# Nanobody mutations against a nucleoside diphosphate kinase regulator

The target was the nucleoside diphosphate kinase regulator from Erythrobacteraceae.

Target sequence: MSNADQSRPAIHLLDSEADRIADLAYMSKAKAPQAAARLIEEIDRAQIHTSDSLPDDVVTMLSEVDFIDENSGTSRSVTLVWPSEANIDEGRLSILSLVGSGLIGMQQGSSIEWPDRSDTPHILRIEKVSQPARPATEGDNSL

Starting nanobody, numbered sequentially: DVQLVESGGGLVQPGGSLRLSCAASESVRRGPIRAWYRQGPGEQRELVAVILPLGGTDYADSVKGRFTISRDNAKNMVYLLMSNLRPEDTAVYYCNRYNRGPWGQGTQVTVSS

Predicted complex (target, then binder):
């Protein structure tokens, strides 16, 4: 059996976000143990950037992410948000969800995988990352 | 640059207590110190204790119940109270933000009979 190198690349985090993400992960170990453990592990190995060194196709907080579920071929679009801002009906996905914890810091074209409860791996491929200044419903002047 | 100064280490007998202190320089751009780490001889640096901004704490299993992390926000100081010390607690102790250098020189704790 050949030993293919399957090292996954380090995620990319903004220095301005990294401490808050780590604080959140440690605070959430009891409530969301799988997402917290994933975040703690990835932060420990992450490449930390200033905003001018971060590639613009990396998922950060408030990024809009289009991805495809490779198992079903279904496409989805979400905005990655802090837990207090989550709203599944509006596509606002918490960083503490299993999917959200897998998306943070990943670059467009990357795939994430997590165990399915049925033992079948679930694979999502990031197709597009968009960095809006505000949520998609914003842009007006009067609010 | 932030400079981290750990202090309070020393030689202590098993069962003894020590209080470590961590001071950060005046720079606030890097955020407050949140954690203590330790590195024993020939070992990798390991997380010992975490204190969150709102005061919640977390500990490595090996020190839970014996060590207490605390913070004085007015003085920008973080502390580690170590009690019931054991020889396996012998290490250089460091404070930091979530394993994100630069590291200070640390403070040596030696527990021996």
């Amino acid at each position: 059996m050949s030993n293919a190198d399957q090292s996954r690349p380090a995620i990319h985090l903004l220095d301005s976000e990294a401490d808050r993400i780590a604080d959140l992960a440690y605070m959430s170990k009891a409530k969301a143990p799988q997402a917290a453990a994933r975040l703690i592990e990835e932060i420990d190995r992450a490449q930390i950037h200033t905003s001018d060194s971060l590639p613009d196709d990396v998922v950060t907080m408030l990024s809009e992410v289009d991805f495809i579920d490779e198992n079903s071929g279904t496409s989805r679009s979400v905005t990655l948000v802090w837990p207090s801002e989550a709203n599944i009906d509006e596509g606002r996905l918490s960083i503490l969800s299993l999917v959200g914890s897998g998306l943070i810091g990943m670059q467009q074209g990357s795939s994430i995988e997590w165990p399915d409860r049925s033992d079948t791996p679930h694979i999502l491929r990031i197709e597009k990352v968009s960095q809006p200044a505000r949520p998609a419903t914003e842009g007006d002047n009067s609010l | 640059d932030v400079q981290l100064v750990e202090s309070g280490g020393g030689l202590v007998q098993p069962g003894g207590s020590l209080r470590l202190s961590c001071a950060a320089s005046e720079s606030v751009r890097r955020g407050p110190i949140r954690a203590w780490y330790r590195q024993g001889p020939g070992e990798q640096r390991e997380l010992v204790a975490v204190i969150l901004p709102l005061g919640g704490t977390d500990y490595a299993d090996s020190v839970k119940g014996r060590f207490t992390i605390s913070r004085d926000n007015a003085k920008n100081m973080v502390y580690l109270l170590m009690s019931n010390l054991r020889p396996e607690d012998t290490a250089v102790y460091y404070c930091n933000r979530y394993n994100r250098g630069p590291w200070g020189q640390g403070t040596q704790v030696t527990v021996s009979s």

Every structure and binding outcome here comes from computation rather than experiment.

## R97→W, Y98→H and R100→K

Together, R97→W, Y98→H and R100→K left predicted affinity about where it was. Both CDR3 arginines had formed salt bridges with the target's helical D15 and D19. W97 made no steady contact, K100 lay against the target's D44, and H98 kept only the tyrosine's contact with target Y26. The nanobody adopted a different pose, which may have offset the losses. The starting design remained the parent.

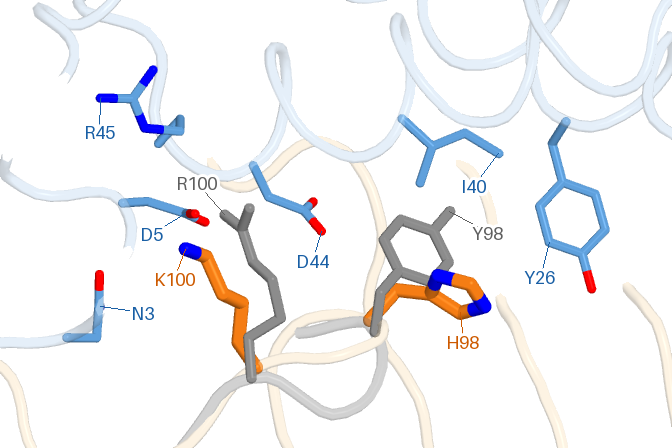
Y98→H and R100→K near target Y26, D44 and R45, with the old binder overlaid on the new pose (old side chains gray, new orange, target residues blue). In every panel, a dashed line is a polar contact in that particular model; the discussion ignores those that don't recur across predictions.

## L54→A

Predicted affinity following L54→A turned out higher. Neither leucine nor alanine at this CDR2 position touched the target steadily, so the contacts did not explain the gain. This mutant became the parent.

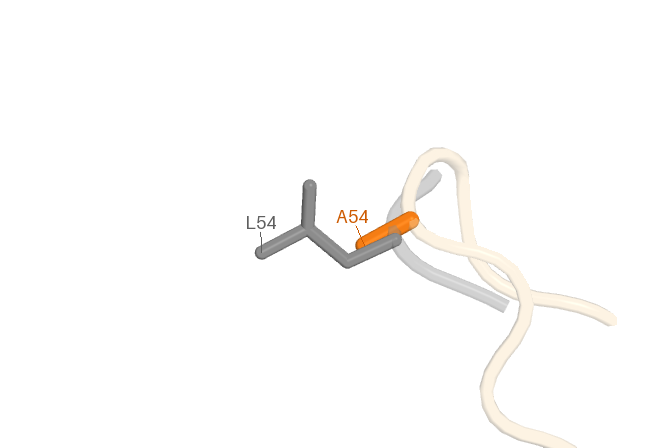
L54→A, with no target residue close enough to draw.

## V50→A, L52→Q and D58→N

The next mutant combined V50→A, L52→Q and D58→N, and modelled binding was greatly diminished. In the parent's CDR2, V50 had rested against the target's Y26, L52 against its D23 and M27, and D58 had paired with its K29. Removing nonpolar surface and a charge together plausibly undermined this patch. No reliable pose emerged, and the parent was kept.

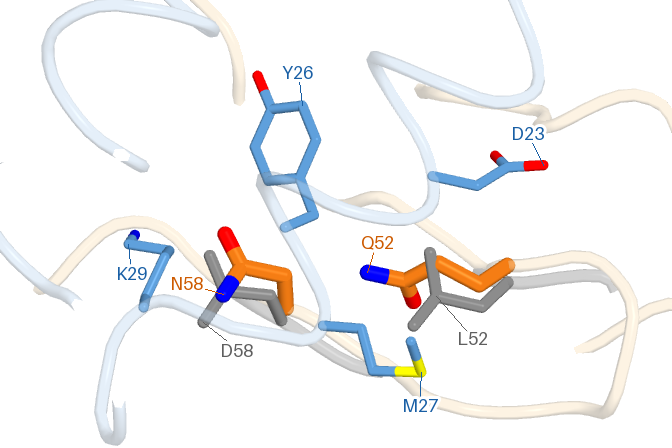
L52→Q and D58→N overlaid on the parent's pose, near target D23, Y26, M27 and K29.

## G31→R, P53→V and G101→Y

Applied to the parent, G31→R, P53→V and G101→Y favored predicted binding. In CDR1, R31 made a salt bridge to the target's D15, where glycine had made no steady contact. V53 still touched target D23 and added a hydrogen bond through its backbone NH, which proline lacks. Y101 found no steady partner.

The pose also shifted, and the binder's Y98 left the target's D23 and Y26 to hydrogen-bond with A18 and D19. No single mutation could be credited, and all three were carried forward.

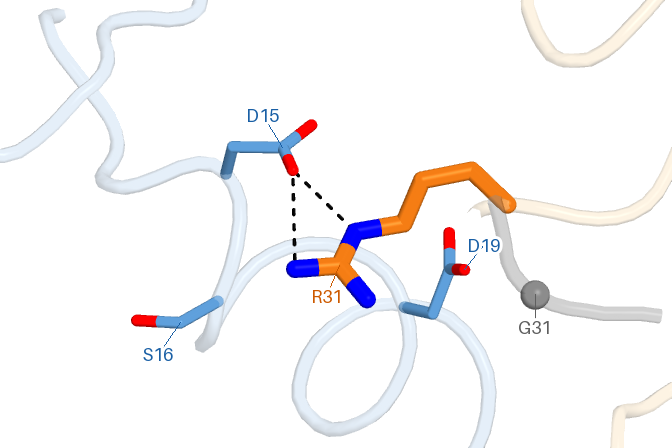
G31→R beside target D15, S16 and D19.

## R31→H, V50→L and V53→H

When R31→H, V50→L and V53→H were introduced, the predicted complex was far weaker, with no dependable pose. Histidine, mostly neutral, would poorly replace R31's salt bridge to target D15. The larger side chains at 50 and 53 may also have crowded the target's Y26 and D23. The parent stayed.

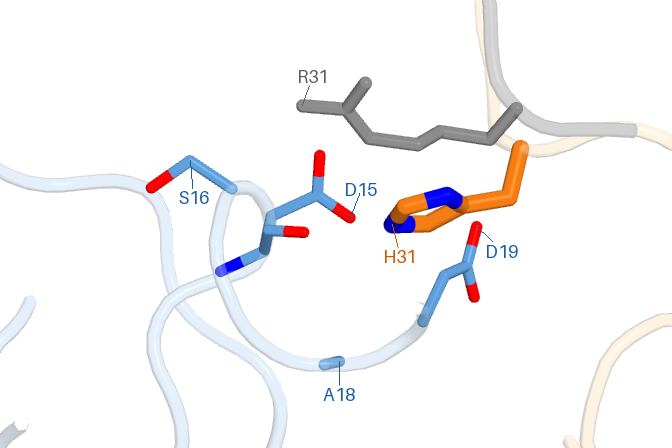
R31→H overlaid on the parent's pose, near target D15, S16, A18 and D19.

## V53→N, R97→S and Y98→L

The mutant carrying V53→N, R97→S and Y98→L was predicted to bind far less strongly than the parent, and was set aside. V53 had touched the target's D23, and R97 had bridged its D15 and D19. Y98 had combined hydrogen bonds with nonpolar contacts to target A22, I43 and I48. Serine lacks the charge and leucine the hydroxyl, which may explain why no convincing pose appeared.

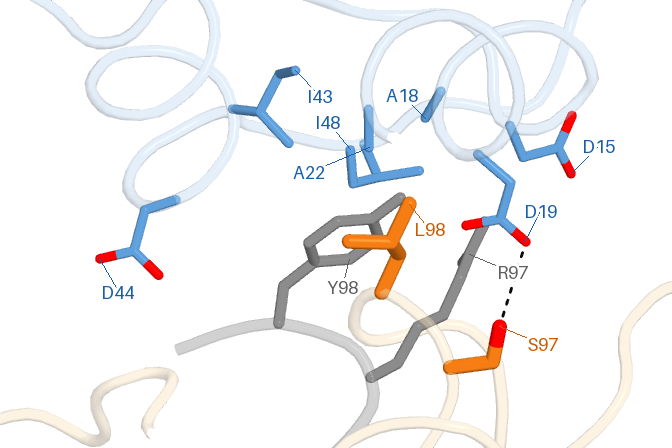
Y98→L and R97→S among target D15, A18, D19, A22, I43, D44 and I48.

## I33→R and N99→S

I33→R with N99→S left predicted affinity essentially as it was. R33 only grazed the target, where isoleucine had made no steady contact, while S99 gained a backbone-to-backbone hydrogen bond with target D44. However, the pose shifted: the binder's R34 lost its salt bridges to target D19 and D23, and L52 lost contact with target M27. Gains and losses may have cancelled, and the parent was retained.

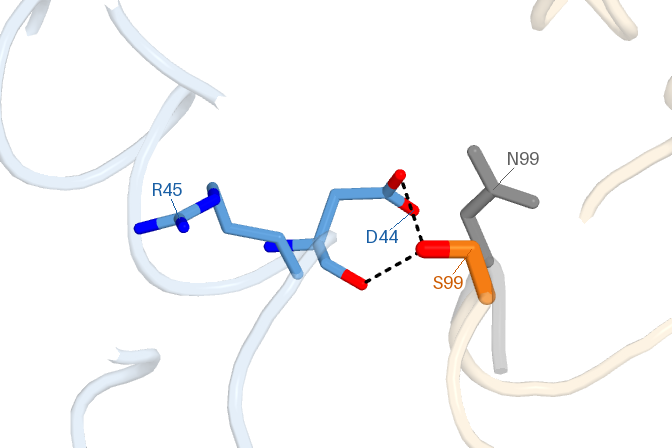
N99→S near target D44 and R45, with the old binder overlaid on the new pose.

## L52→R and R97→H

Computed affinity following L52→R and R97→H was much lower, and the mutant could not be placed with confidence. L52 had nestled against the target's D23, Y26 and M27, a partly nonpolar patch that may not suit arginine. H97 would probably give up the salt bridges to target D15 and D19. Neither mutation was kept.

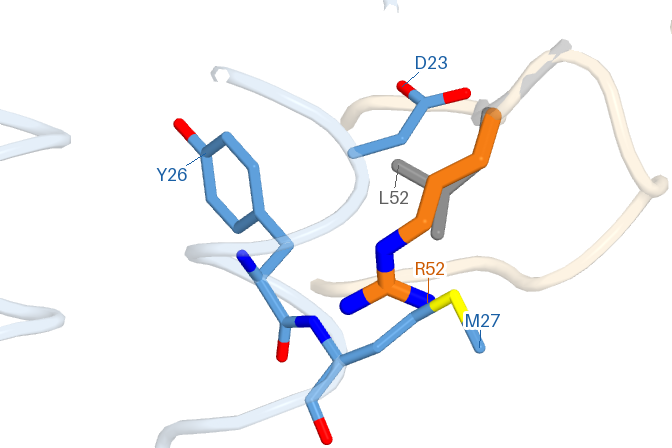
L52→R overlaid on the parent's pose, near target D23, Y26 and M27.

## V50→I and L52→N

Here V50→I and L52→N were examined, and predicted binding fell sharply, leaving no trustworthy pose. Both original residues had touched the target's Y26. Isoleucine added bulk there, while asparagine put a polar amide where leucine had also met target M27. Either could have been responsible, and the parent stood.

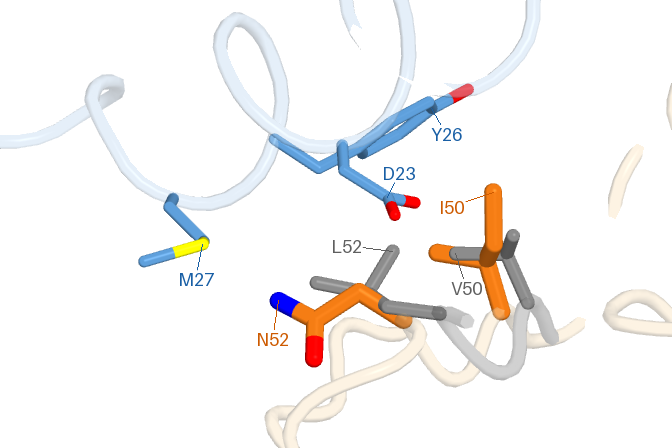
L52→N and V50→I beside target D23, Y26 and M27.

## P32→L and N99→S

On the same parent, P32→L and N99→S favored modelled binding. L32, like the proline, only brushed the target's D19. S99 again added a backbone-to-backbone hydrogen bond with target D44, perhaps because its smaller side chain allowed a closer approach. The binder's Y37 and Y98 gained contact with D44 too, and its R100 hydrogen-bonded to the backbone of target R45.

R31 lost its salt bridge to target D15, but this time R34 kept both of its own. Serine was never tested alone, so its share of the gain remained uncertain. This mutant became the parent.

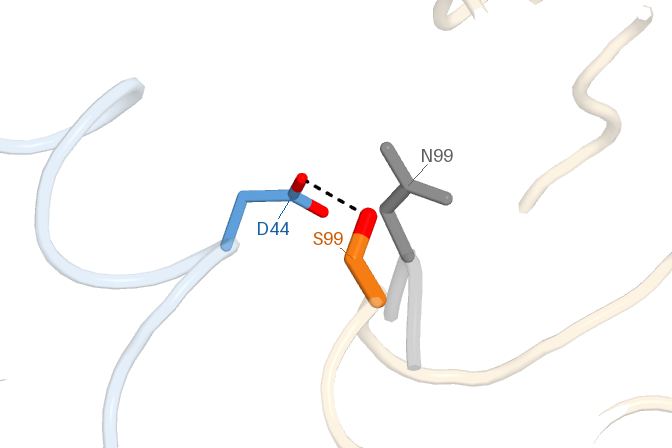
N99→S beside target D44.

## D58→E, Y98→T and R100→Y

With D58→E, Y98→T and R100→Y introduced, the computed complex was much weaker and had no settled pose. Glutamate kept the charge that paired with the target's K29 but lengthened its reach. Threonine was probably too short to span target A18, A22, I43 and D44 as Y98 had. Tyrosine replaced an arginine that touched target R45 and Q47. The effects could not be separated, and the parent stayed.

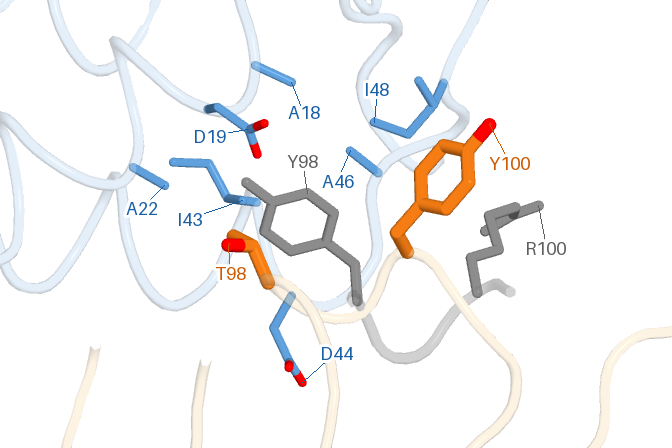
Y98→T and R100→Y near target A18, D19, A22, I43, D44, A46 and I48.

## V50→I

The V50→I mutant was predicted to bind less strongly than the parent, and was dropped. Isoleucine still touched the target's Y26, so no lost contact explained the decline; the extra carbon may simply have fitted poorly. The milder loss here suggested that L52→N had contributed to the earlier pair's steep one, although the parent had since changed.

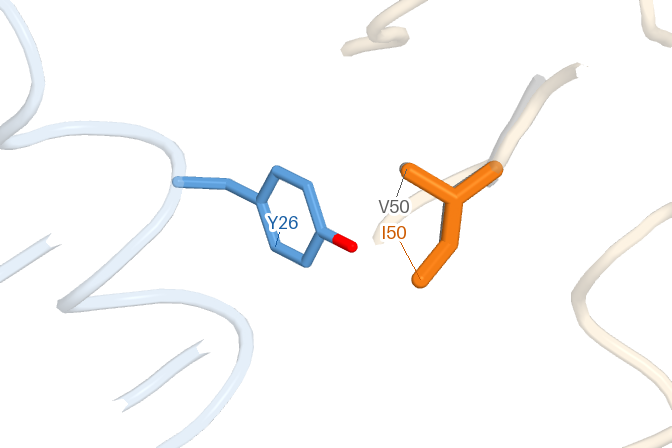
V50→I against target Y26.

## L32→F and S99→P

L32→F with S99→P weakened predicted affinity. F32 remained at the fringe of the target's D19. P99 still touched target D44 but, having neither a backbone NH nor a hydroxyl, made none of serine's hydrogen bonds. The binder's Y37 and Y98 also lost D44. New contacts with target D15 and D19 apparently did not compensate, and the parent was kept.

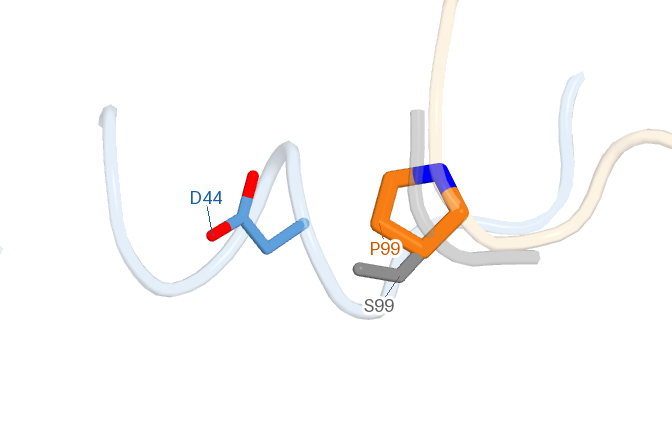
S99→P beside target D44.

## R34→K and Y98→I

Predicted affinity following R34→K and Y98→I turned out far lower, without a credible pose. Lysine kept the positive charge but lacked the broad guanidinium group with which R34 had engaged the target's D19 and D23. Isoleucine could not supply Y98's ring or hydroxyl. Either loss might have mattered, and the parent remained.

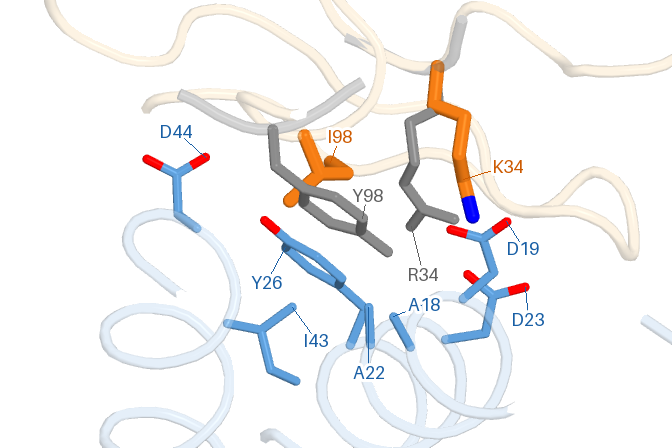
Y98→I and R34→K overlaid on the parent's pose, near target A18, D19, A22, D23, Y26, I43 and D44.

## R97→M

R97→M was examined alone, and modelled binding was severely diminished, with no pose reliably defined. Methionine is long and flexible but uncharged, so it could not reproduce arginine's salt bridges to the target's D15 and D19. This pose apparently depended on them; the earlier W97 mutant had held level without them, but in a different pose. The parent was kept.

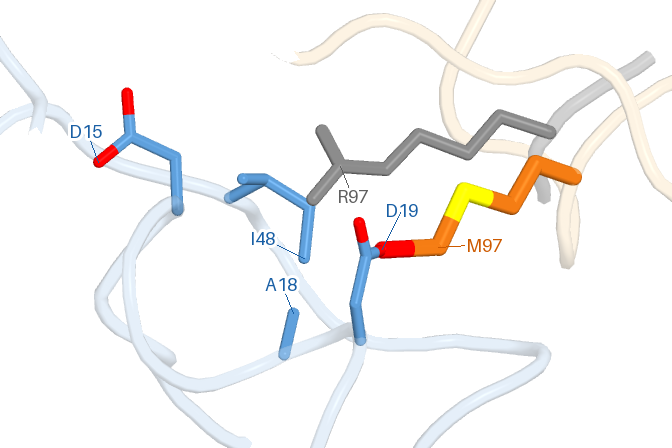
R97→M near target D15, A18, D19 and I48.

## The final design and what the target wants

The best design carried G31→R, P32→L, P53→V, L54→A, N99→S and G101→Y. It had a confidently modelled interface and was predicted to bind far better than the start.

Final sequence: DVQLVESGGGLVQPGGSLRLSCAASESVRRRLIRAWYRQGPGEQRELVAVILVAGGTDYADSVKGRFTISRDNAKNMVYLLMSNLRPEDTAVYYCNRYSRYPWGQGTQVTVSS

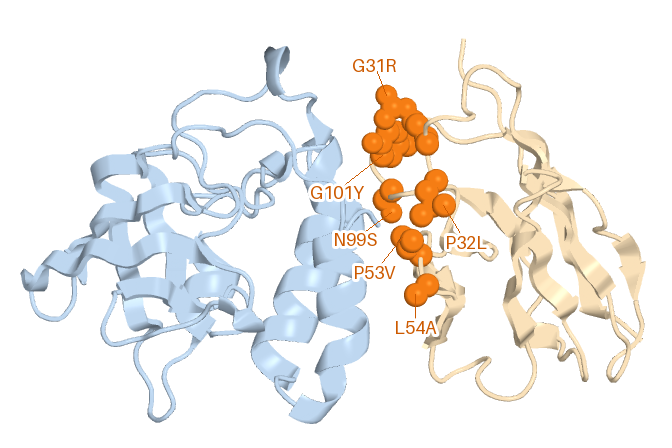
The final complex, with the target pale blue, the binder pale orange and side chains that differ from the start as orange spheres.

The predictions favored binder arginines at 34 and 97, facing the target's acidic D15, D19 and D23, with the clearest evidence for R97. Around target Y26 and M27, they favored modest nonpolar side chains, V50 and L52, with the binder's D58 pairing with target K29.

In CDR3, the favored arrangement had Y98 spanning the target's A18, D19, A22 and I43, and S99 hydrogen-bonding to target D44 alongside framework Y37. The binder's R100 and Y101 reached the target's Q47 and I48.

In this pose, the predictions argued against removing the charge at binder position 97 or enlarging V50. Less certainly, because these mutations came in combinations, they also disfavored polar residues at 52, nonaromatic residues at 98 and proline at 99.